User: The target is a WGR domain-containing protein, or possibly one domain of it: MSNIGFRPGVPASTEDDFEVLTSYRLKGYRRFFGRLRVVRKTDGKMLYPFEGAEDIGPFATQTEALAAAQIYGERIVEGDLANPEF

The starting binder is a nanobody: QLQLQESGPGLVKPSETLSLTCTVSGGSISSSKDFWGWIRQPPGKGLEWIGHIIGGRFTNYNPSLENRVTISVDTSKNQFSLKLSSVTAADTAVYYCARPLLFPGGGSFRRFDYRGQGTLVTVSS

Structure prediction before any mutation:
Amino acid sequence: MSNIGFRPGVPASTEDDFEVLTSYRLKGYRRFFGRLRVVRKTDGKMLYPFEGAEDIGPFATQTEALAAAQIYGERIVEGDLANPEF
Amino acid sequence: QLQLQESGPGLVKPSETLSLTCTVSGGSISSSKDFWGWIRQPPGKGLEWIGHIIGGRFTNYNPSLENRVTISVDTSKNQFSLKLSSVTAADTAVYYCARPLLFPGGGSFRRFDYRGQGTLVTVSS
């Protein structure tokens, strides 16, 4: 048994301690949604998506959806650096 | 410290538009990373997310309300606003403006680092 699996979470120190993947998806005519995954690399915690997370969108264009997903990701990283969730 | 204060009428007639303003002090609402949002709590019920504006540019609304809700920003006054059209008695609630936190573990838009004190809006004839 590894003791690593029983650790409390490990906070990030910098923005480089996160993996942020952004994209978009089309769901209906001119209804684009942002897609976002944020993983904290120090402990592997998935910060986004989470259960109950609201959709990012809809938007009329893929450019808007992608831009919104990026802003969501930046805010999540900033929030976790300031007040990490475990 | 950032402070948020709701203002607007406390009584709205059915079928009319509920309109509230949130005045932000101690910080700029035009920050590209900030979310500014509205939540409400109907009597005897839990908090319900209404929507938010992202970086002063993009709006994201609760799907159950999206056809009736508009959130907008006035950067010259450092204010953001809520308009909820075609109200009914079901829209009676305490309304809060907030800066939500995006946290894992559910209820992300029910968590916030700053919130107004809330204002009761009653929908009644």

Where does it sit?

Advisor: Against a helical stretch of the target bearing Ile71, Tyr72, Arg75 and Glu78, flanked by loops carrying Phe50, Glu54 and Glu85. Numbering is sequential along each chain, with no antibody scheme. All structures and changes in binding here are computed, not measured.

User: Could Phe103Arg cost the binder some of its grip?

Advisor: No, the predicted grip tightens greatly. In CDR3, phenylalanine only grazes target Phe50. Arginine forms a salt bridge with target Glu85 and hydrogen-bonds to the backbone of Gly79 and Asn83, so its long, positive side chain appears to suit this acidic spot. This mutant becomes the parent sequence.

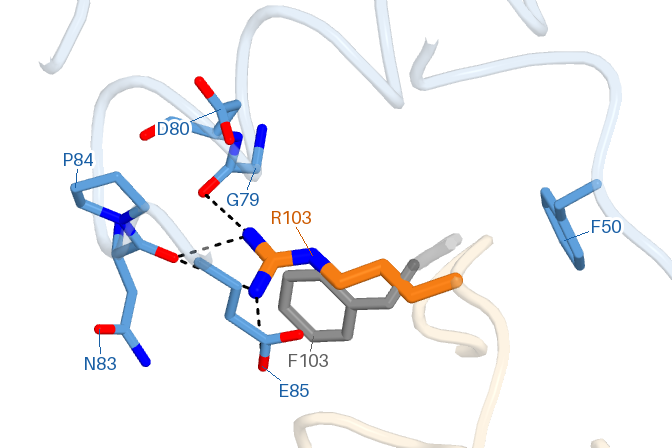
Phe103Arg near target Gly79, Asn83 and Glu85, with the old side chain gray, the new orange and target residues blue. In every panel, a dashed line is a polar contact in that particular model; the discussion ignores those that don't recur across predictions.

User: Would you keep the Ile54Met and Gly55Val mutant or drop it?

Advisor: Drop it; predicted binding suffers badly. In CDR2, isoleucine rests against target Ile71 and Tyr72, whereas methionine keeps only Ile71. Neither residue at 55 makes steady contact, though valine might strain the loop. Either mutation could be responsible.

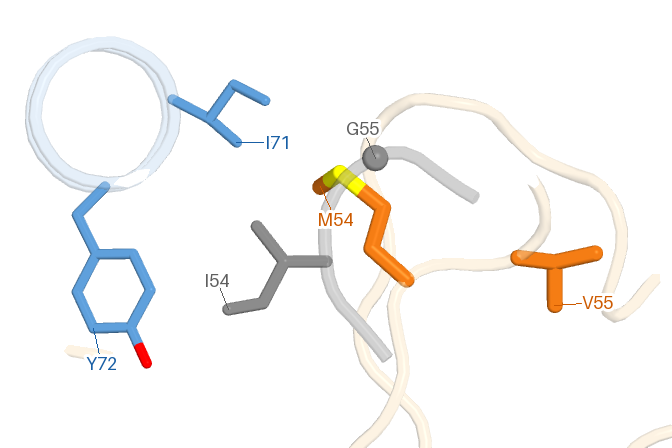
Ile54Met and Gly55Val beside target Ile71 and Tyr72.

User: I'm tempted to skip Asn60Tyr. Would I miss a better binder?

Advisor: No, predicted binding declines. This CDR2 tyrosine keeps the hydrogen bond to target Tyr72 and meets Gly57 and Phe59, but loses the bond to Asp55's backbone. Binder His52 also loses its bond to target Tyr72, suggesting that the ring disrupts a polar network.

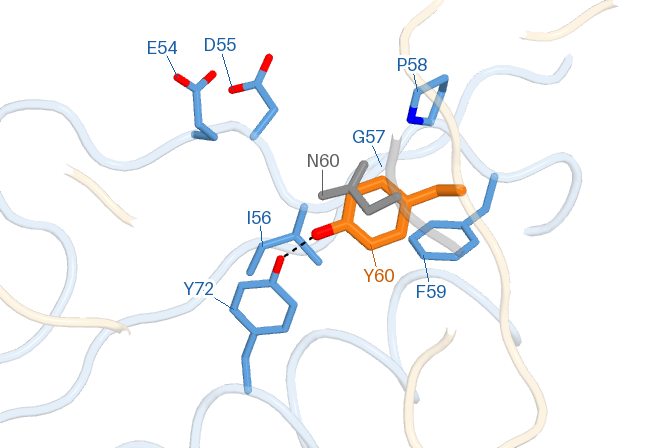
Asn60Tyr among target Asp55, Gly57, Phe59 and Tyr72.

User: What's the verdict on Pro100Arg with Arg103Thr?

Advisor: Unfavorable: weaker predicted binding. Binder position 100 trades a backbone hydrogen bond to target Arg75 for a salt bridge with Glu54. Threonine still touches target Glu85 but lacks arginine's salt bridge and hydrogen bonds. Both CDR3 mutations may contribute.

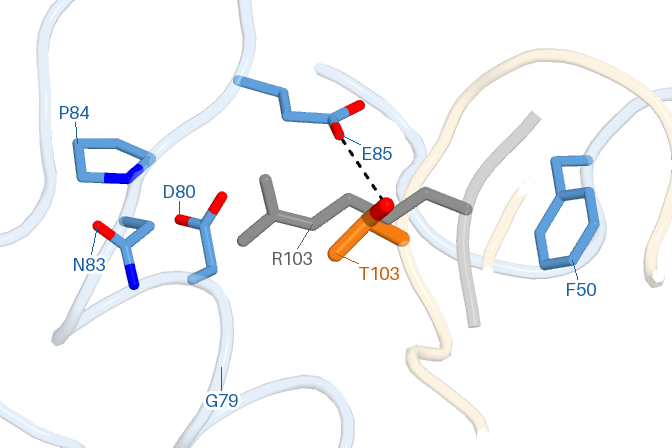
Arg103Thr near target Gly79, Asn83 and Glu85.

User: With Leu101Asp, would the binder hold on more firmly?

Advisor: No, less firmly in the model. Both CDR3 residues merely brush target Arg75, so the added charge earns no salt bridge. Binder Phe58 loses contact with target Ala68, but the contacts don't clearly explain the decline.

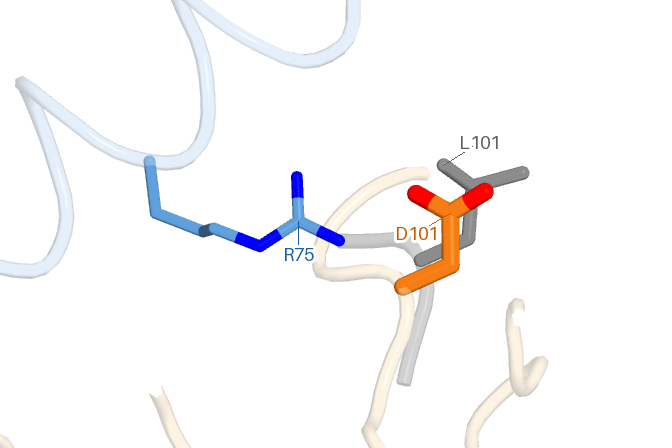
Leu101Asp beside target Arg75.

User: Does binding survive Arg103Met intact?

Advisor: No, it is predicted to weaken. Methionine lies against target Glu85 without the salt bridge or the bonds to Gly79 and Asn83. This single mutation suggests that length cannot replace arginine's charged, hydrogen-bonding tip.

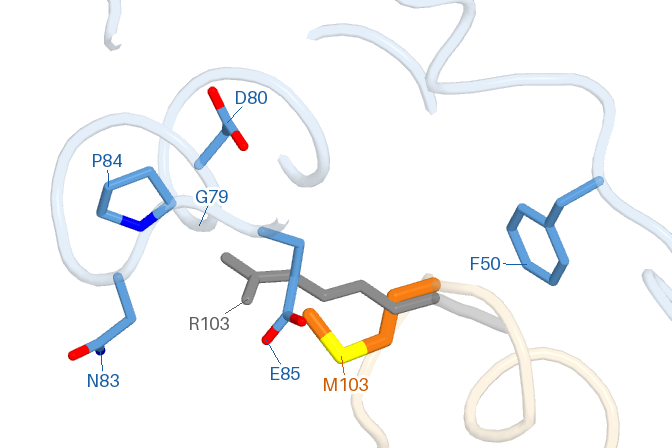
Arg103Met near target Gly79, Asn83 and Glu85.

User: Could Phe58Tyr with Asn60Gln loosen the grip?

Advisor: No, the modelled grip tightens. Glutamine keeps the bonds to target Asp55 and Tyr72, bonds to Gly57's backbone, and touches Ile56 and Phe59. Tyrosine retains target Glu64, Ala67 and Ile71 but gives up Phe59 and Ala68. Binder Arg99 also gains a salt bridge with target Glu78. Glutamine's reach may help, though neither CDR2 mutation is isolated. Both enter the parent sequence.

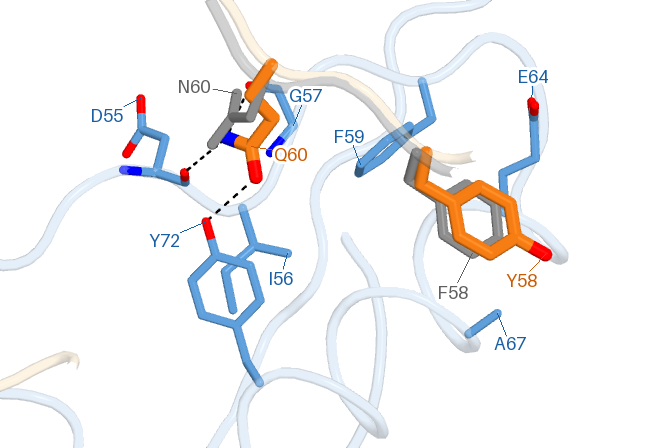
Phe58Tyr and Asn60Gln with target Asp55, Gly57, Glu64 and Tyr72.

User: Keep or drop Asp34Ser with Phe35Thr?

Advisor: Drop it; computed binding falls sharply. In CDR1, phenylalanine covers target Ile71, Tyr72 and Arg75, while threonine hardly reaches the latter two. Serine loses aspartate's faint touch on target Ile71. Removing the ring is the likelier cause, but the pairing leaves that unproven.

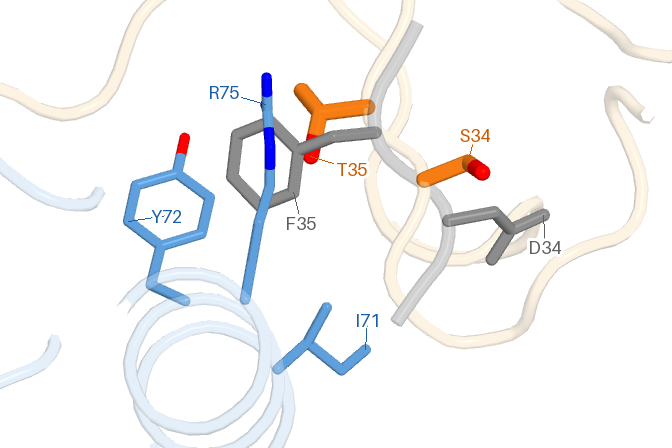
Asp34Ser and Phe35Thr beside target Ile71, Tyr72 and Arg75.

User: Would skipping Tyr58Pro with Arg99Lys mean missing a better binder?

Advisor: No, predicted binding declines steeply. In the parent sequence, tyrosine lies along the target helix and arginine pairs with target Glu78. The mutant cannot be placed reliably, so its contacts are unknown. Proline might distort CDR2, and lysine has less reach.

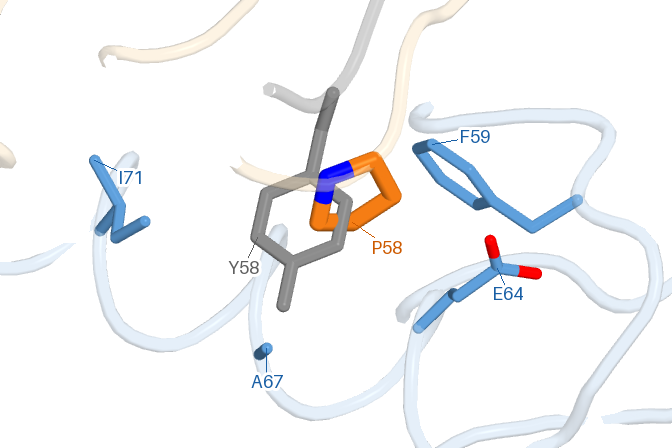
Tyr58Pro with target Glu64, Ala67 and Ile71.

User: What's the verdict on Gln60Asn with Leu102Tyr?

Advisor: Unfavorable: much weaker predicted binding. Asparagine keeps the hydrogen bonds but no longer touches target Ile56 and Phe59. In CDR3, tyrosine leaves target Arg75 and reaches Phe50 and Glu54, while binder Arg99 loses its salt bridge. The shorter amide, the bulkier ring or both may fit poorly.

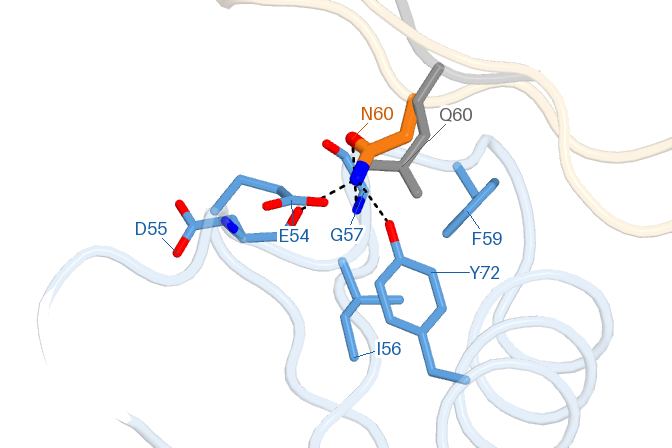
Gln60Asn among target Asp55, Ile56, Gly57, Phe59 and Tyr72.

User: Would Pro104Leu give a firmer hold?

Advisor: No, a weaker one is expected. Leucine keeps the contact with target Phe50 and adds a backbone hydrogen bond to Glu85, but binder Arg99 and Arg111 lose their salt bridges. Proline's rigidity may keep CDR3 arranged for those pairings.

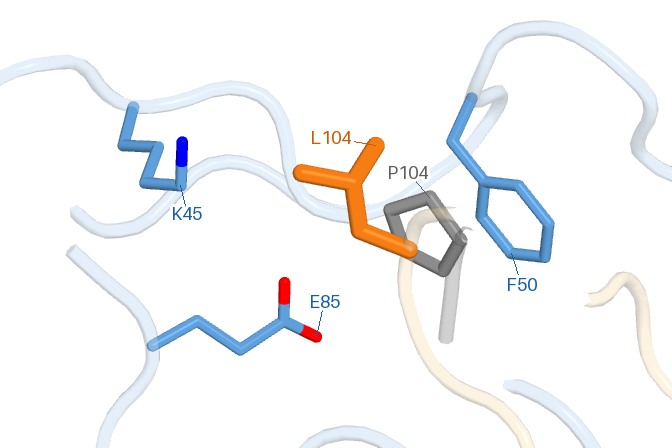
Pro104Leu near target Phe50 and Glu85.

User: Does binding survive Leu102Val with Arg110Lys?

Advisor: Yes, predicted binding is about the same. Valine keeps target Tyr72 and Ile76 and trades Arg75 for Tyr48 and Phe50. Lysine, also in CDR3, loses arginine's salt bridge with target Glu54. The effects may cancel or both be small. The parent sequence stays.

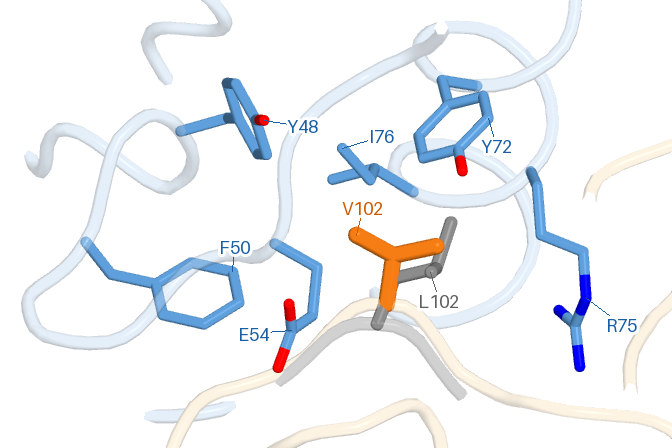
Leu102Val among target Tyr48, Phe50, Tyr72, Arg75 and Ile76.

User: Could Leu101Phe cost some grip?

Advisor: Yes, the computed grip loosens. Leucine skims target Arg75, and phenylalanine finds no lasting partner. Binder Arg99 and Leu102 lose target Glu78 and Ile76, respectively, so the ring may unsettle its neighbors.

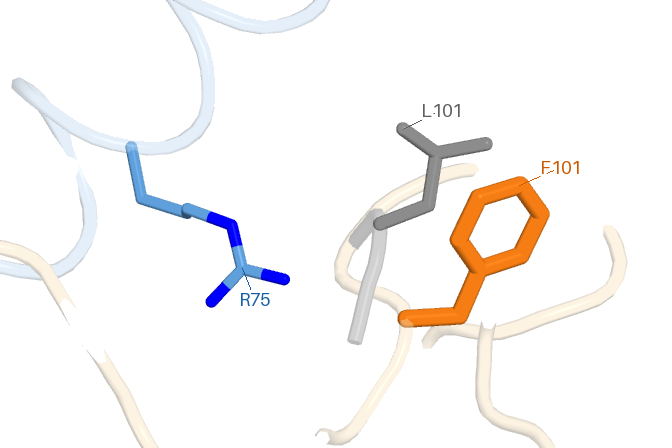
Leu101Phe beside target Arg75.

User: Would you keep Tyr58Phe with Arg99His?

Advisor: Drop it; predicted binding suffers greatly. Phenylalanine preserves tyrosine's packing, but histidine loses the salt bridge with target Glu78, and binder Arg111 and Asp113 lose theirs too. That points tentatively to position 99, even though arginine there sits near a like charge, target Arg75.

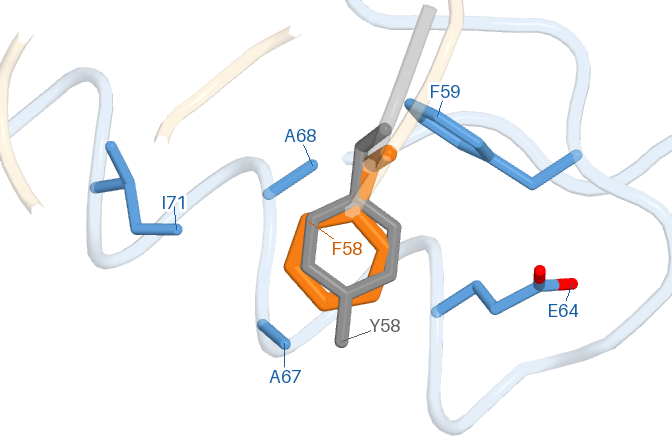
Tyr58Phe against target Glu64, Ala67 and Ile71.

User: If I skip Ser30Gly with Leu102Ile, do I miss a better binder?

Advisor: Yes, it is predicted to bind better. Isoleucine retains target Tyr72, Arg75 and Ile76 and adds Tyr48 and Phe50, plausibly filling this largely hydrophobic patch more fully. Position 30 in CDR1 has no steady contact either way, but glycine could act indirectly. Both enter the parent sequence.

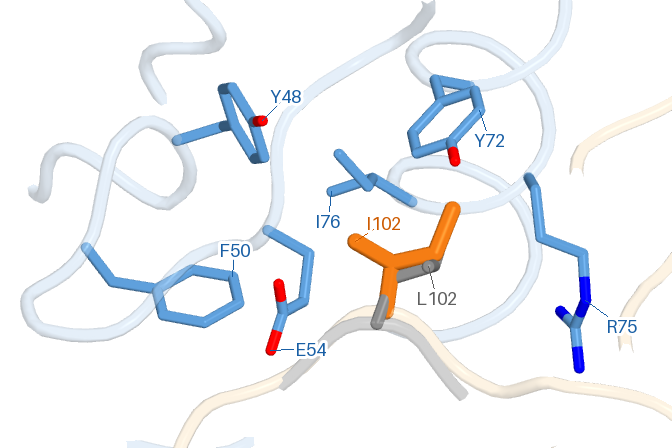
Leu102Ile among target Tyr48, Phe50, Tyr72, Arg75 and Ile76.

User: What's the verdict on Ile54Val with Ser108Val?

Advisor: Unfavorable: weaker modelled binding. The smaller valine at 54 keeps target Ile71 but loses Ala68 and Tyr72, and binder Arg111 loses its salt bridge. Position 108 in CDR3 makes no lasting contact before or after, so lost packing is a plausible, unconfirmed cause.

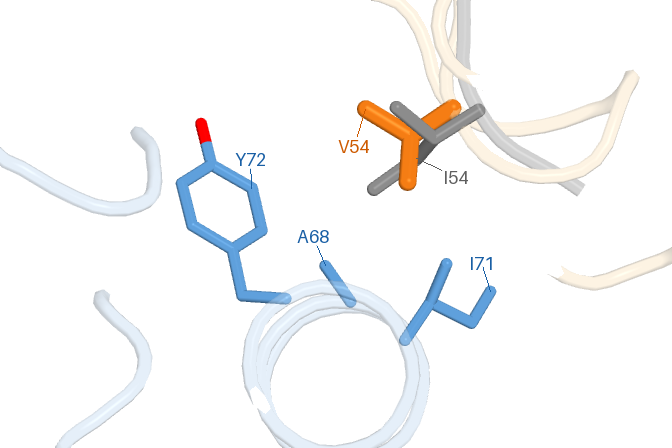
Ile54Val beside target Ala68, Ile71 and Tyr72.

User: Which design comes out best overall?

Advisor: The one carrying Ser30Gly, Phe58Tyr, Asn60Gln, Leu102Ile and Phe103Arg, with a confidently modelled interface and far better predicted binding than the start: QLQLQESGPGLVKPSETLSLTCTVSGGSIGSSKDFWGWIRQPPGKGLEWIGHIIGGRYTQYNPSLENRVTISVDTSKNQFSLKLSSVTAADTAVYYCARPLIRPGGGSFRRFDYRGQGTLVTVSS

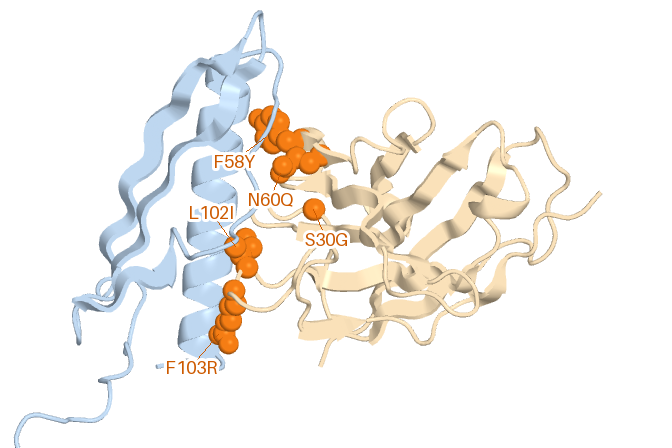
The final complex, with the target pale blue, the binder pale orange and side chains that differ from the start as orange spheres.

User: What does this target want from a binder?

Advisor: The predictions most clearly favor arginine at binder position 103, pairing with target Glu85 and bonding to nearby backbone. Binder Arg99, Arg111 and Asp113 add salt bridges to target Glu78, Glu85 and Arg75, respectively.

With less certainty, since the evidence comes from paired mutations, they favor aromatic rings at binder positions 35 and 58 and isoleucines at 54 and 102, covering the target helix and its neighboring hydrophobic patch. They also favor glutamine at 60, linking the target's loop backbone to its Tyr72.

They disfavor shrinking binder Phe35 or Ile54, placing rings at 60, 101 or 102, and replacing Arg99, Leu101 or the CDR3 prolines. New contacts alone are no guarantee: several mutants gain one while losing others, and their predicted binding weakens.